# Mutating a nanobody against an SRPBCC family protein

The surface this nanobody covers is a largely hydrophobic stretch of helix, together with neighbouring loops and strand residues, on an SRPBCC family protein from Bacteroidota. Every structure and binding effect described here is computed, and none is measured.

Target sequence: MTEFISERVEVTAPRSDVYNFLSDFTNFEHLMPEQIKNWKADEESCSFRIEGMADLSMRIASKSQDKNIHIVADGKNPIDYTLDCYLFEKSEDSCKVEIAFQADLNPFIKAMAARPLQNFVDMLAERLQKHFA

Starting nanobody: EVQLQASGGGFVQPGGSLRLSCAASGSLSSINGVGWFRQAPGKEREFVSAISTDSSSLSYYADSVKGRFTISRDNSKNTVYLQMNSLRAEDTATYYCAPYYLTKYFLGYGYWGQGTQVTVSS

Modelled complex:
């Protein structure tokens, strides 16, 4: 099992506001890079295309109020992965957030995709921070 | 945009050998790797082997072919080879090669060209 964890970023918003934002995939589109096309979402699931790749889907599998949103690959994906958003208390008006990606990657994918995947989780955390700044 | 063309398939007896070629329309340096995949009728396409096109020439094999297949490249010909030894009936499939692309956030495959048929039968 391979894991990529973002920097723990400070978000200038109450933890509950950040939790509510991340709990709705229609909001999640704002965090996605330009290569993501054809975003379609409801509150708990989404589908999209990575430019130059196949269509992908994911869904919220479980949530812990104000602490964690657990997202899983949904339907026909080339790998079985998870994406977790972790929220940590800082103050009444701020929190810290980590984004973690986990998958069971073969050695070639691990070697080739490590940097892109690390960049992806870091980008998500950074964009979340900027969204509330 | 590099196009890849697979060739070199054919009929071979069990235990025989074949070498497949994946020829690029341009420089291999414009892509990040080449992957070989295969698909038998009624089955899903499966990974066979891949090689990076940087100076490391990092290569990988599916467990089912490890020790029997060798991937290599020849930059002067912009070609990747798959040497297949000790072939078995279960290796019968259409073999495809596809370019790998690394972007800032993603690893993806390019479009698959036409494949080359490998048939292992007595």
């Amino acid at each position: 099992m391979t894991e990529f964890i973002s920097e723990r970023v400070e978000v200038t918003a109450p933890r509950s506001d950040v939790y509510n934002f991340l709990s709705d995939f229609t909001n999640f589109e704002h965090l996605m890079p330009e290569q993501i096309k054809n975003w379609k979402a409801d509150e708990e699931s989404c589908s999209f295309r990575i430019e130059g790749m196949a269509d992908l889907s994911m869904r919220i599998a479980s949530k812990s109020q104000d602490k964690n949103i657990h997202i899983v690959a949904d339907g026909k994906n080339p790998i079985d992965y998870t994406l977790d958003c972790y929220l940590f208390e800082k103050s009444e008006d701020s929190c810290k957030v980590e984004i973690a990606f986990q998958a069971d990657l073969n050695p070639f994918i691990k070697a080739m995709a490590a940097r892109p995947l690390q960049n992806f989780v870091d980008m998500l955390a950074e964009r979340l921070q900027k969204h509330f700044a | 945009e590099v196009q890849l063309q697979a060739s070199g398939g054919g009929f071979v007896q069990p235990g025989g050998s074949l070498r497949l070629s994946c020829a690029a329309s341009g420089s291999l340096s414009s892509i990040n790797g080449v992957g070989w995949f295969r698909q038998a009728p009624g089955k899903e396409r499966e990974f066979v082997s891949a090689i990076s096109t940087d100076s490391s020439s990092l290569s990988y094999y599916a467990d089912s072919v490890k020790g029997r297949f060798t991937i290599s490249r020849d930059n002067s010909k912009n070609t990747v080879y798959l040497q297949m030894n000790s072939l078995r009936a279960e290796d019968t499939a259409t073999y495809y090669c596809a370019p790998y692309y690394l972007t800032k956030y993603f690893l993806g495959y390019g479009y698959w060209g036409q494949g080359t048929q490998v048939t292992v039968s007595s």

Residues are numbered sequentially along each chain, with no antibody numbering scheme. Mutations are always in the binder, and target residues are identified as such. Each variant is built on the running best and compared with it, beginning with the starting nanobody.

1. What do Y105->W, F106->Y and Y109->Q do to the binder's affinity? They lower it sharply in the prediction. In CDR3, Y105 originally lies against target P33, N119, F120 and M123, F106 nestles among target P33, Q35, I36, I50 and F120, and Y109 grazes target G52. The variant has no reliable pose. A bulkier ring or an added hydroxyl may fit this greasy patch poorly, but the mutations cannot be judged separately.

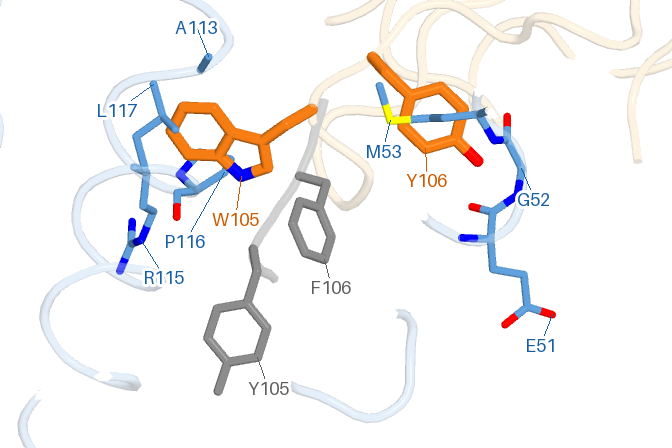
Y105->W and F106->Y laid onto the earlier pose near target M53, P116 and L117, with old side chains gray, new ones orange and target residues blue. These views use one predicted model apiece and draw its polar contacts as dashes; only those that persist from model to model count as bonds in the text.

2. How do S52->D and F106->N rate: helpful, harmful or neutral? Very harmful to predicted binding. S52 in CDR2 only brushes target F108 and M112, so aspartate would bring a charge close to nonpolar groups. Asparagine at 106 would leave a small polar group where a ring sits among hydrophobic side chains. Either could explain why the variant finds no convincing placement.

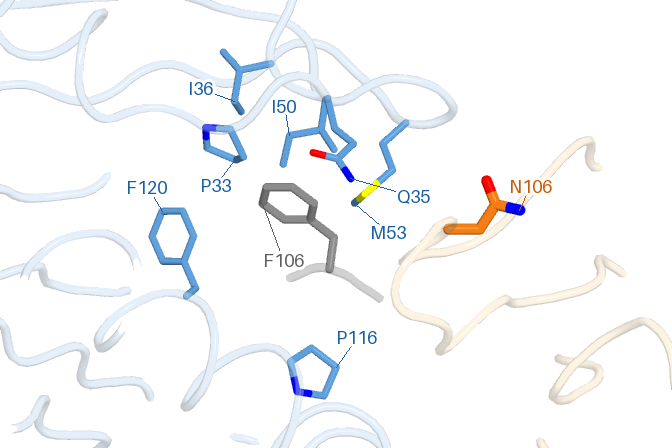
F106->N laid onto the earlier pose, with target P33, I36, I50 and F120.

3. Is the variant with L58->Y and G108->R a stronger binder than the running best, or a weaker one? A stronger one, as modelled. In CDR2, L58 only skims target F108 and A111, whereas tyrosine rests against both and target P107. In CDR3, arginine leans on target M53, which glycine hardly reaches. Either longer side chain may help by covering more nonpolar surface. Both mutations enter the running best.

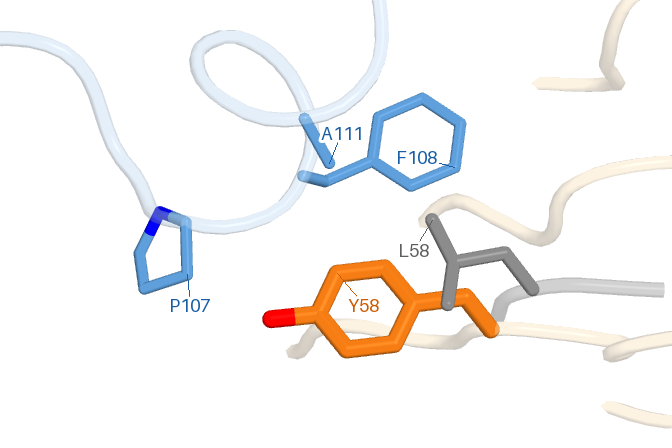
L58->Y beside target P107, F108 and A111.

4. Do I51->T and F106->Y push affinity up or down? Far down, by prediction. Position 51 in CDR2 gives up its faint contact with target F108. Tyrosine at 106 keeps target Q35 and I50 but loses target P33, I36 and F120, and binder Y100 comes away from target I109. The hydroxyl plausibly stops the ring from settling into its hydrophobic pocket, though I51->T may contribute.

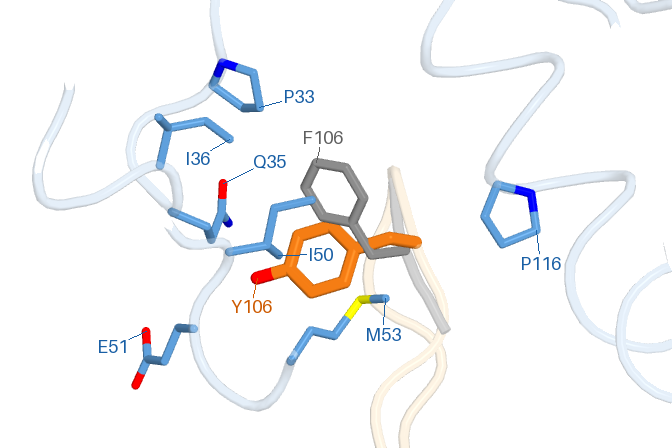
F106->Y with target P33, Q35, I36 and I50.

5. Do Y58->T, F106->Q and L107->V do anything to binding at all? Yes, they are predicted to weaken it greatly. Threonine offers less surface than Y58 to target P107, F108 and A111. Glutamine puts a polar amide in place of the F106 ring, and valine shortens L107, which lies against target I109 and M112. No dependable pose emerges, perhaps because so much nonpolar surface goes at once.

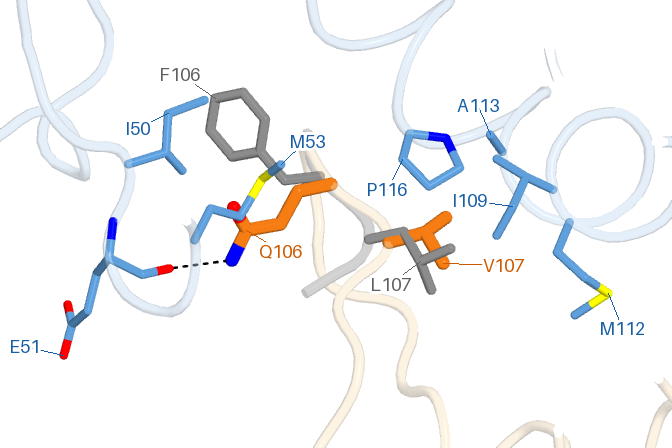
F106->Q and L107->V near target I50, M53, I109 and M112.

6. Is there any binding benefit from G33->P and L102->Q? None, as the pair is a predicted liability. Proline gives this CDR1 position new contacts with target F108 and M112. In CDR3, glutamine keeps leucine's contact with target P116 and hydrogen-bonds to the backbone of target M112. Binder T103 and the L107 backbone also gain hydrogen bonds to target Q35, while binder Y100 leaves target I109 and binder R108 leaves target M53. The contacts do not readily explain the decline, although loop strain or the cost of burying an amide might.

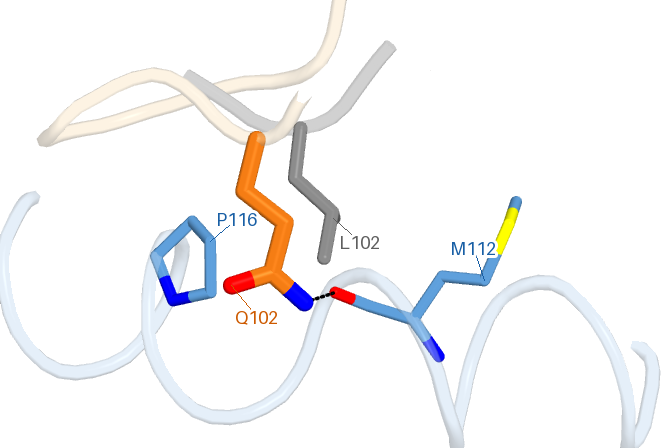
L102->Q beside target M112 and P116.

7. What happens to affinity with A50->V and Y100->P? The computed affinity falls steeply. A50 in CDR2 sits against target F108, and Y100 in CDR3 covers target F108 and I109. Valine could crowd the target's ring, while proline removes an aromatic surface and constrains the CDR3 backbone. The variant's pose is too uncertain to tell these effects apart.

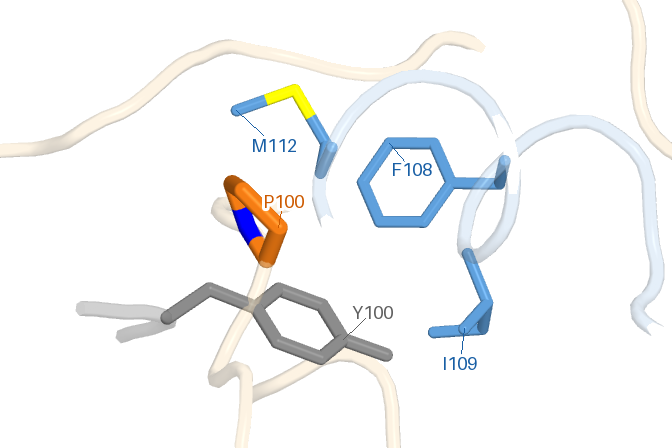
Y100->P near target F108, I109 and M112.

8. Do Y100->R and Y105->R help, hurt or make no difference? They hurt predicted binding badly. Y100 lies on target F108 and I109, and Y105 on target P33, N119, F120 and M123. The variant cannot be placed with confidence, probably because these mostly nonpolar surfaces offer little compensation for burying positive charges.

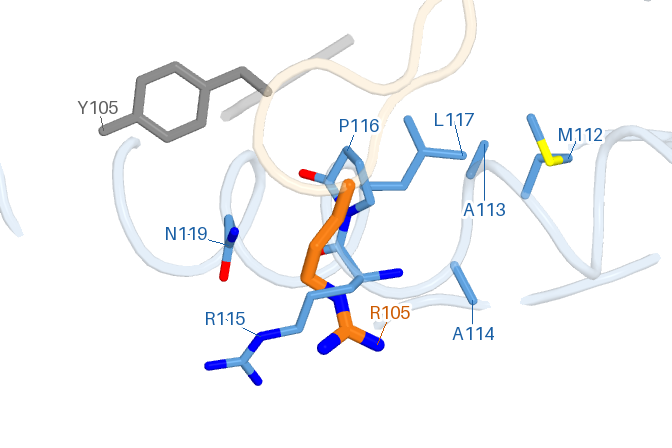
Y105->R laid onto the earlier pose, near target R115, P116 and N119.

9. Which better describes the variant with Y100->I, L102->I and T103->V, stronger or weaker than the running best? Stronger, according to the prediction. I100 keeps target F108 but lets go of target I109. I102 adds target M112 to the existing contact with target P116, and V103 only grazes target Q35 and P116. Binder L107 gains a backbone hydrogen bond to target Q35 and takes over from binder R108 against target M53, while binder E44 forms a salt bridge with target K76. The branched side chains may seat CDR3 better, though none can be singled out. All three are carried forward.

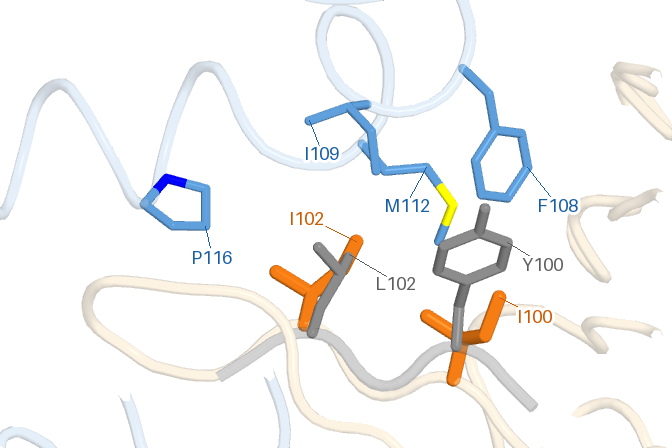
Y100->I and L102->I with target F108, I109, M112 and P116.

10. Which way do A50->Y, Y58->M and V103->H move affinity? Steeply down in the model. Y50 reaches target M112 as well as target F108, but M58 abandons target P107, F108 and A111 and merely brushes target M112. H103 only skims target P116. Binder F47 gains target F108 and binder R108 regains target M53, yet the E44 salt bridge, the L107 hydrogen bond and binder Y60's contact with target N106 disappear. A large ring replacing alanine may shift the whole binder.

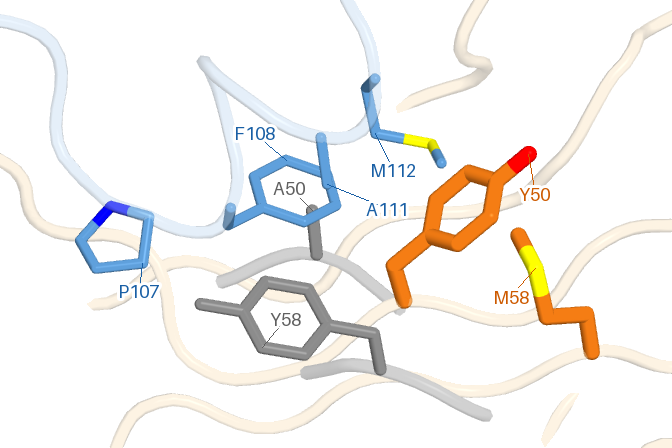
A50->Y and Y58->M around target P107, F108, A111 and M112.

11. Do F106->Y and R108->T have any effect on binding? Yes, a large predicted weakening. Threonine shortens R108, which now rests on target G52, and tyrosine again adds a hydroxyl to the ring held among target P33, Q35, I36, I50 and F120. No trustworthy pose results. F106->Y has now fared poorly with different partners each time, which makes it the likelier cause.

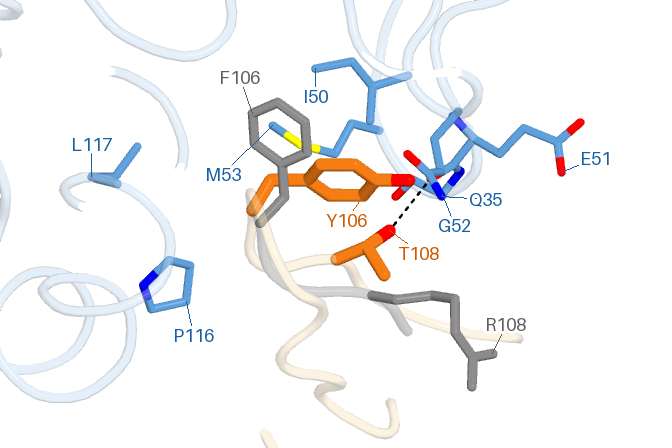
F106->Y and R108->T near target Q35, I50, G52 and M53.

12. Does binding gain anything from N32->D and V103->T? Yes, there is a predicted benefit. In CDR1, aspartate brushes target M112 just as asparagine does. The restored threonine at 103 resembles valine in shape, but its hydroxyl allows a hydrogen bond to target Q35, and it sits snugly against that residue. This is the more visible explanation, though the new charge at 32 may also matter. Both mutations join the running best.

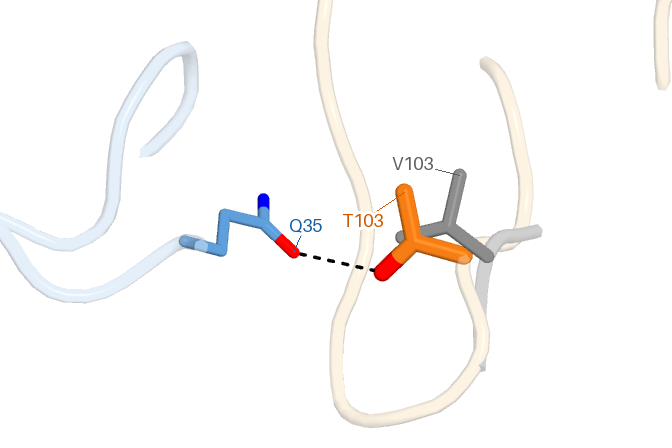
V103->T beside target Q35.

13. What do I51->M and Y58->L do to affinity? They raise it, as computed. Methionine barely reaches target F108, like the isoleucine before it. The restored leucine at 58 keeps target F108 but gives up tyrosine's contacts with target P107 and A111. The contacts do not explain the gain, but it suggests that position 58 does not need an aromatic ring. Both mutations are kept.

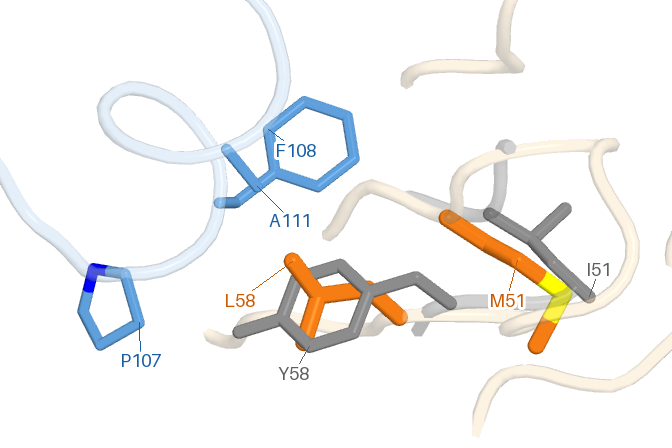
Y58->L and I51->M near target P107, F108 and A111.

14. Are S57->G and I100->Y helpful, harmful or neutral? Harmful to modelled binding. Neither serine nor glycine at 57 in CDR2 makes steady contact with the target, and tyrosine at 100 meets target F108 as isoleucine does. Further along CDR3, however, T103 and L107 lose their hydrogen bonds to target Q35, and R108 replaces L107 against target M53. The larger ring may be displacing the loop.

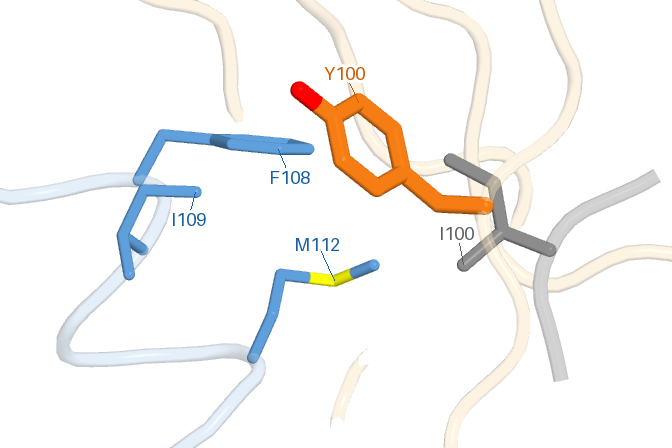
I100->Y with target F108, I109 and M112.

15. Do I100->Y and I102->V make a stronger binder or a weaker one? A much weaker one, by prediction. Y100 still meets target F108, and the shorter V102 still meets target M112 and P116. Once more, the hydrogen bonds to target Q35 vanish, along with binder L107's contact with target M53. Valine may deepen the loss by filling its space less fully.

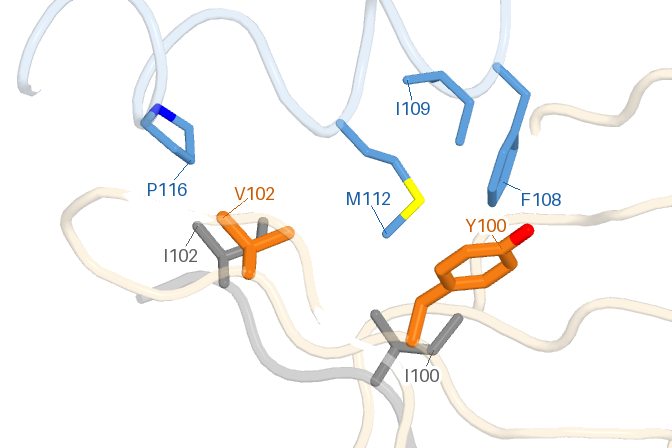
I100->Y and I102->V beside target F108, I109, M112 and P116.

16. Do S52->A and I100->Y send affinity up or down? Well down, in the prediction. Alanine grazes target F108 and M112 as serine does, and Y100 stays on target F108. The same links to target Q35 and M53 are lost. Their loss alongside different partner mutations points to I100->Y, although it is never tried alone.

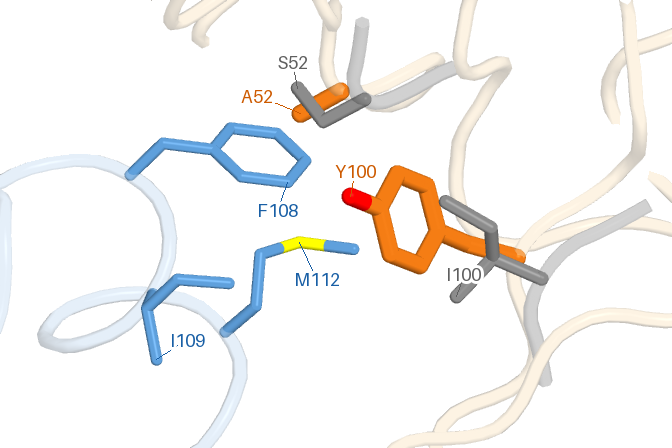
I100->Y and S52->A near target F108, I109 and M112.

The best design overall is variant 13, predicted to bind far better than the starting nanobody, with a confidently modelled interface. It carries N32->D, I51->M, Y100->I, L102->I and G108->R, while positions 58 and 103 are back to their starting residues.

Final nanobody: EVQLQASGGGFVQPGGSLRLSCAASGSLSSIDGVGWFRQAPGKEREFVSAMSTDSSSLSYYADSVKGRFTISRDNSKNTVYLQMNSLRAEDTATYYCAPIYITKYFLRYGYWGQGTQVTVSS

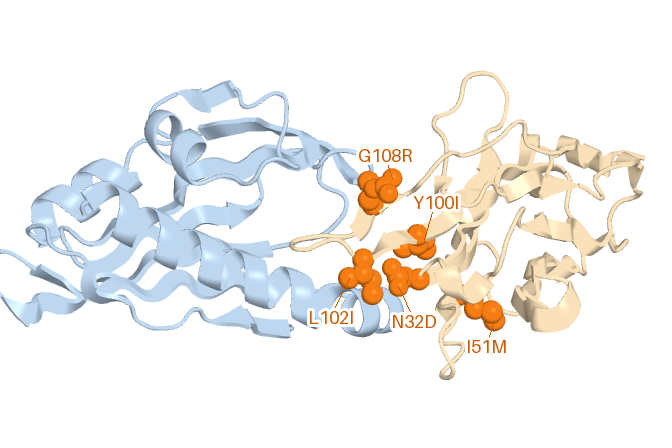
The final complex, with the target pale blue, the binder pale orange and side chains that differ from the start as orange spheres.

For this target, the predictions favor a close, mostly hydrophobic fit led by CDR3. Binder position 106 suits phenylalanine, which sits among target P33, Q35, I36, I50, L117 and F120. Beside it, binder Y105 spreads over target P33, N119, F120 and M123. Binder I102 and L107 supply aliphatic surface against target M112 and its neighbours. Target F108 is enclosed by binder A50, L58, Y60 and I100, and in this setting isoleucine at 100 is favored over tyrosine.

The favored polar contacts are mainly hydrogen bonds. Binder T103 and the L107 backbone engage target Q35, the binder K104 backbone engages target N119, and the binder Y109 backbone pairs with that of target G52, against which binder R108 also rests.

The predictions argue against a hydroxyl or amide at binder position 106, arginine at 100 and 105, proline at 100, and added bulk at 50. These cautions are inferred from combined mutations. Extra contacts alone do not ensure better predicted binding, so check what each mutation does to the seating of the rest of CDR3.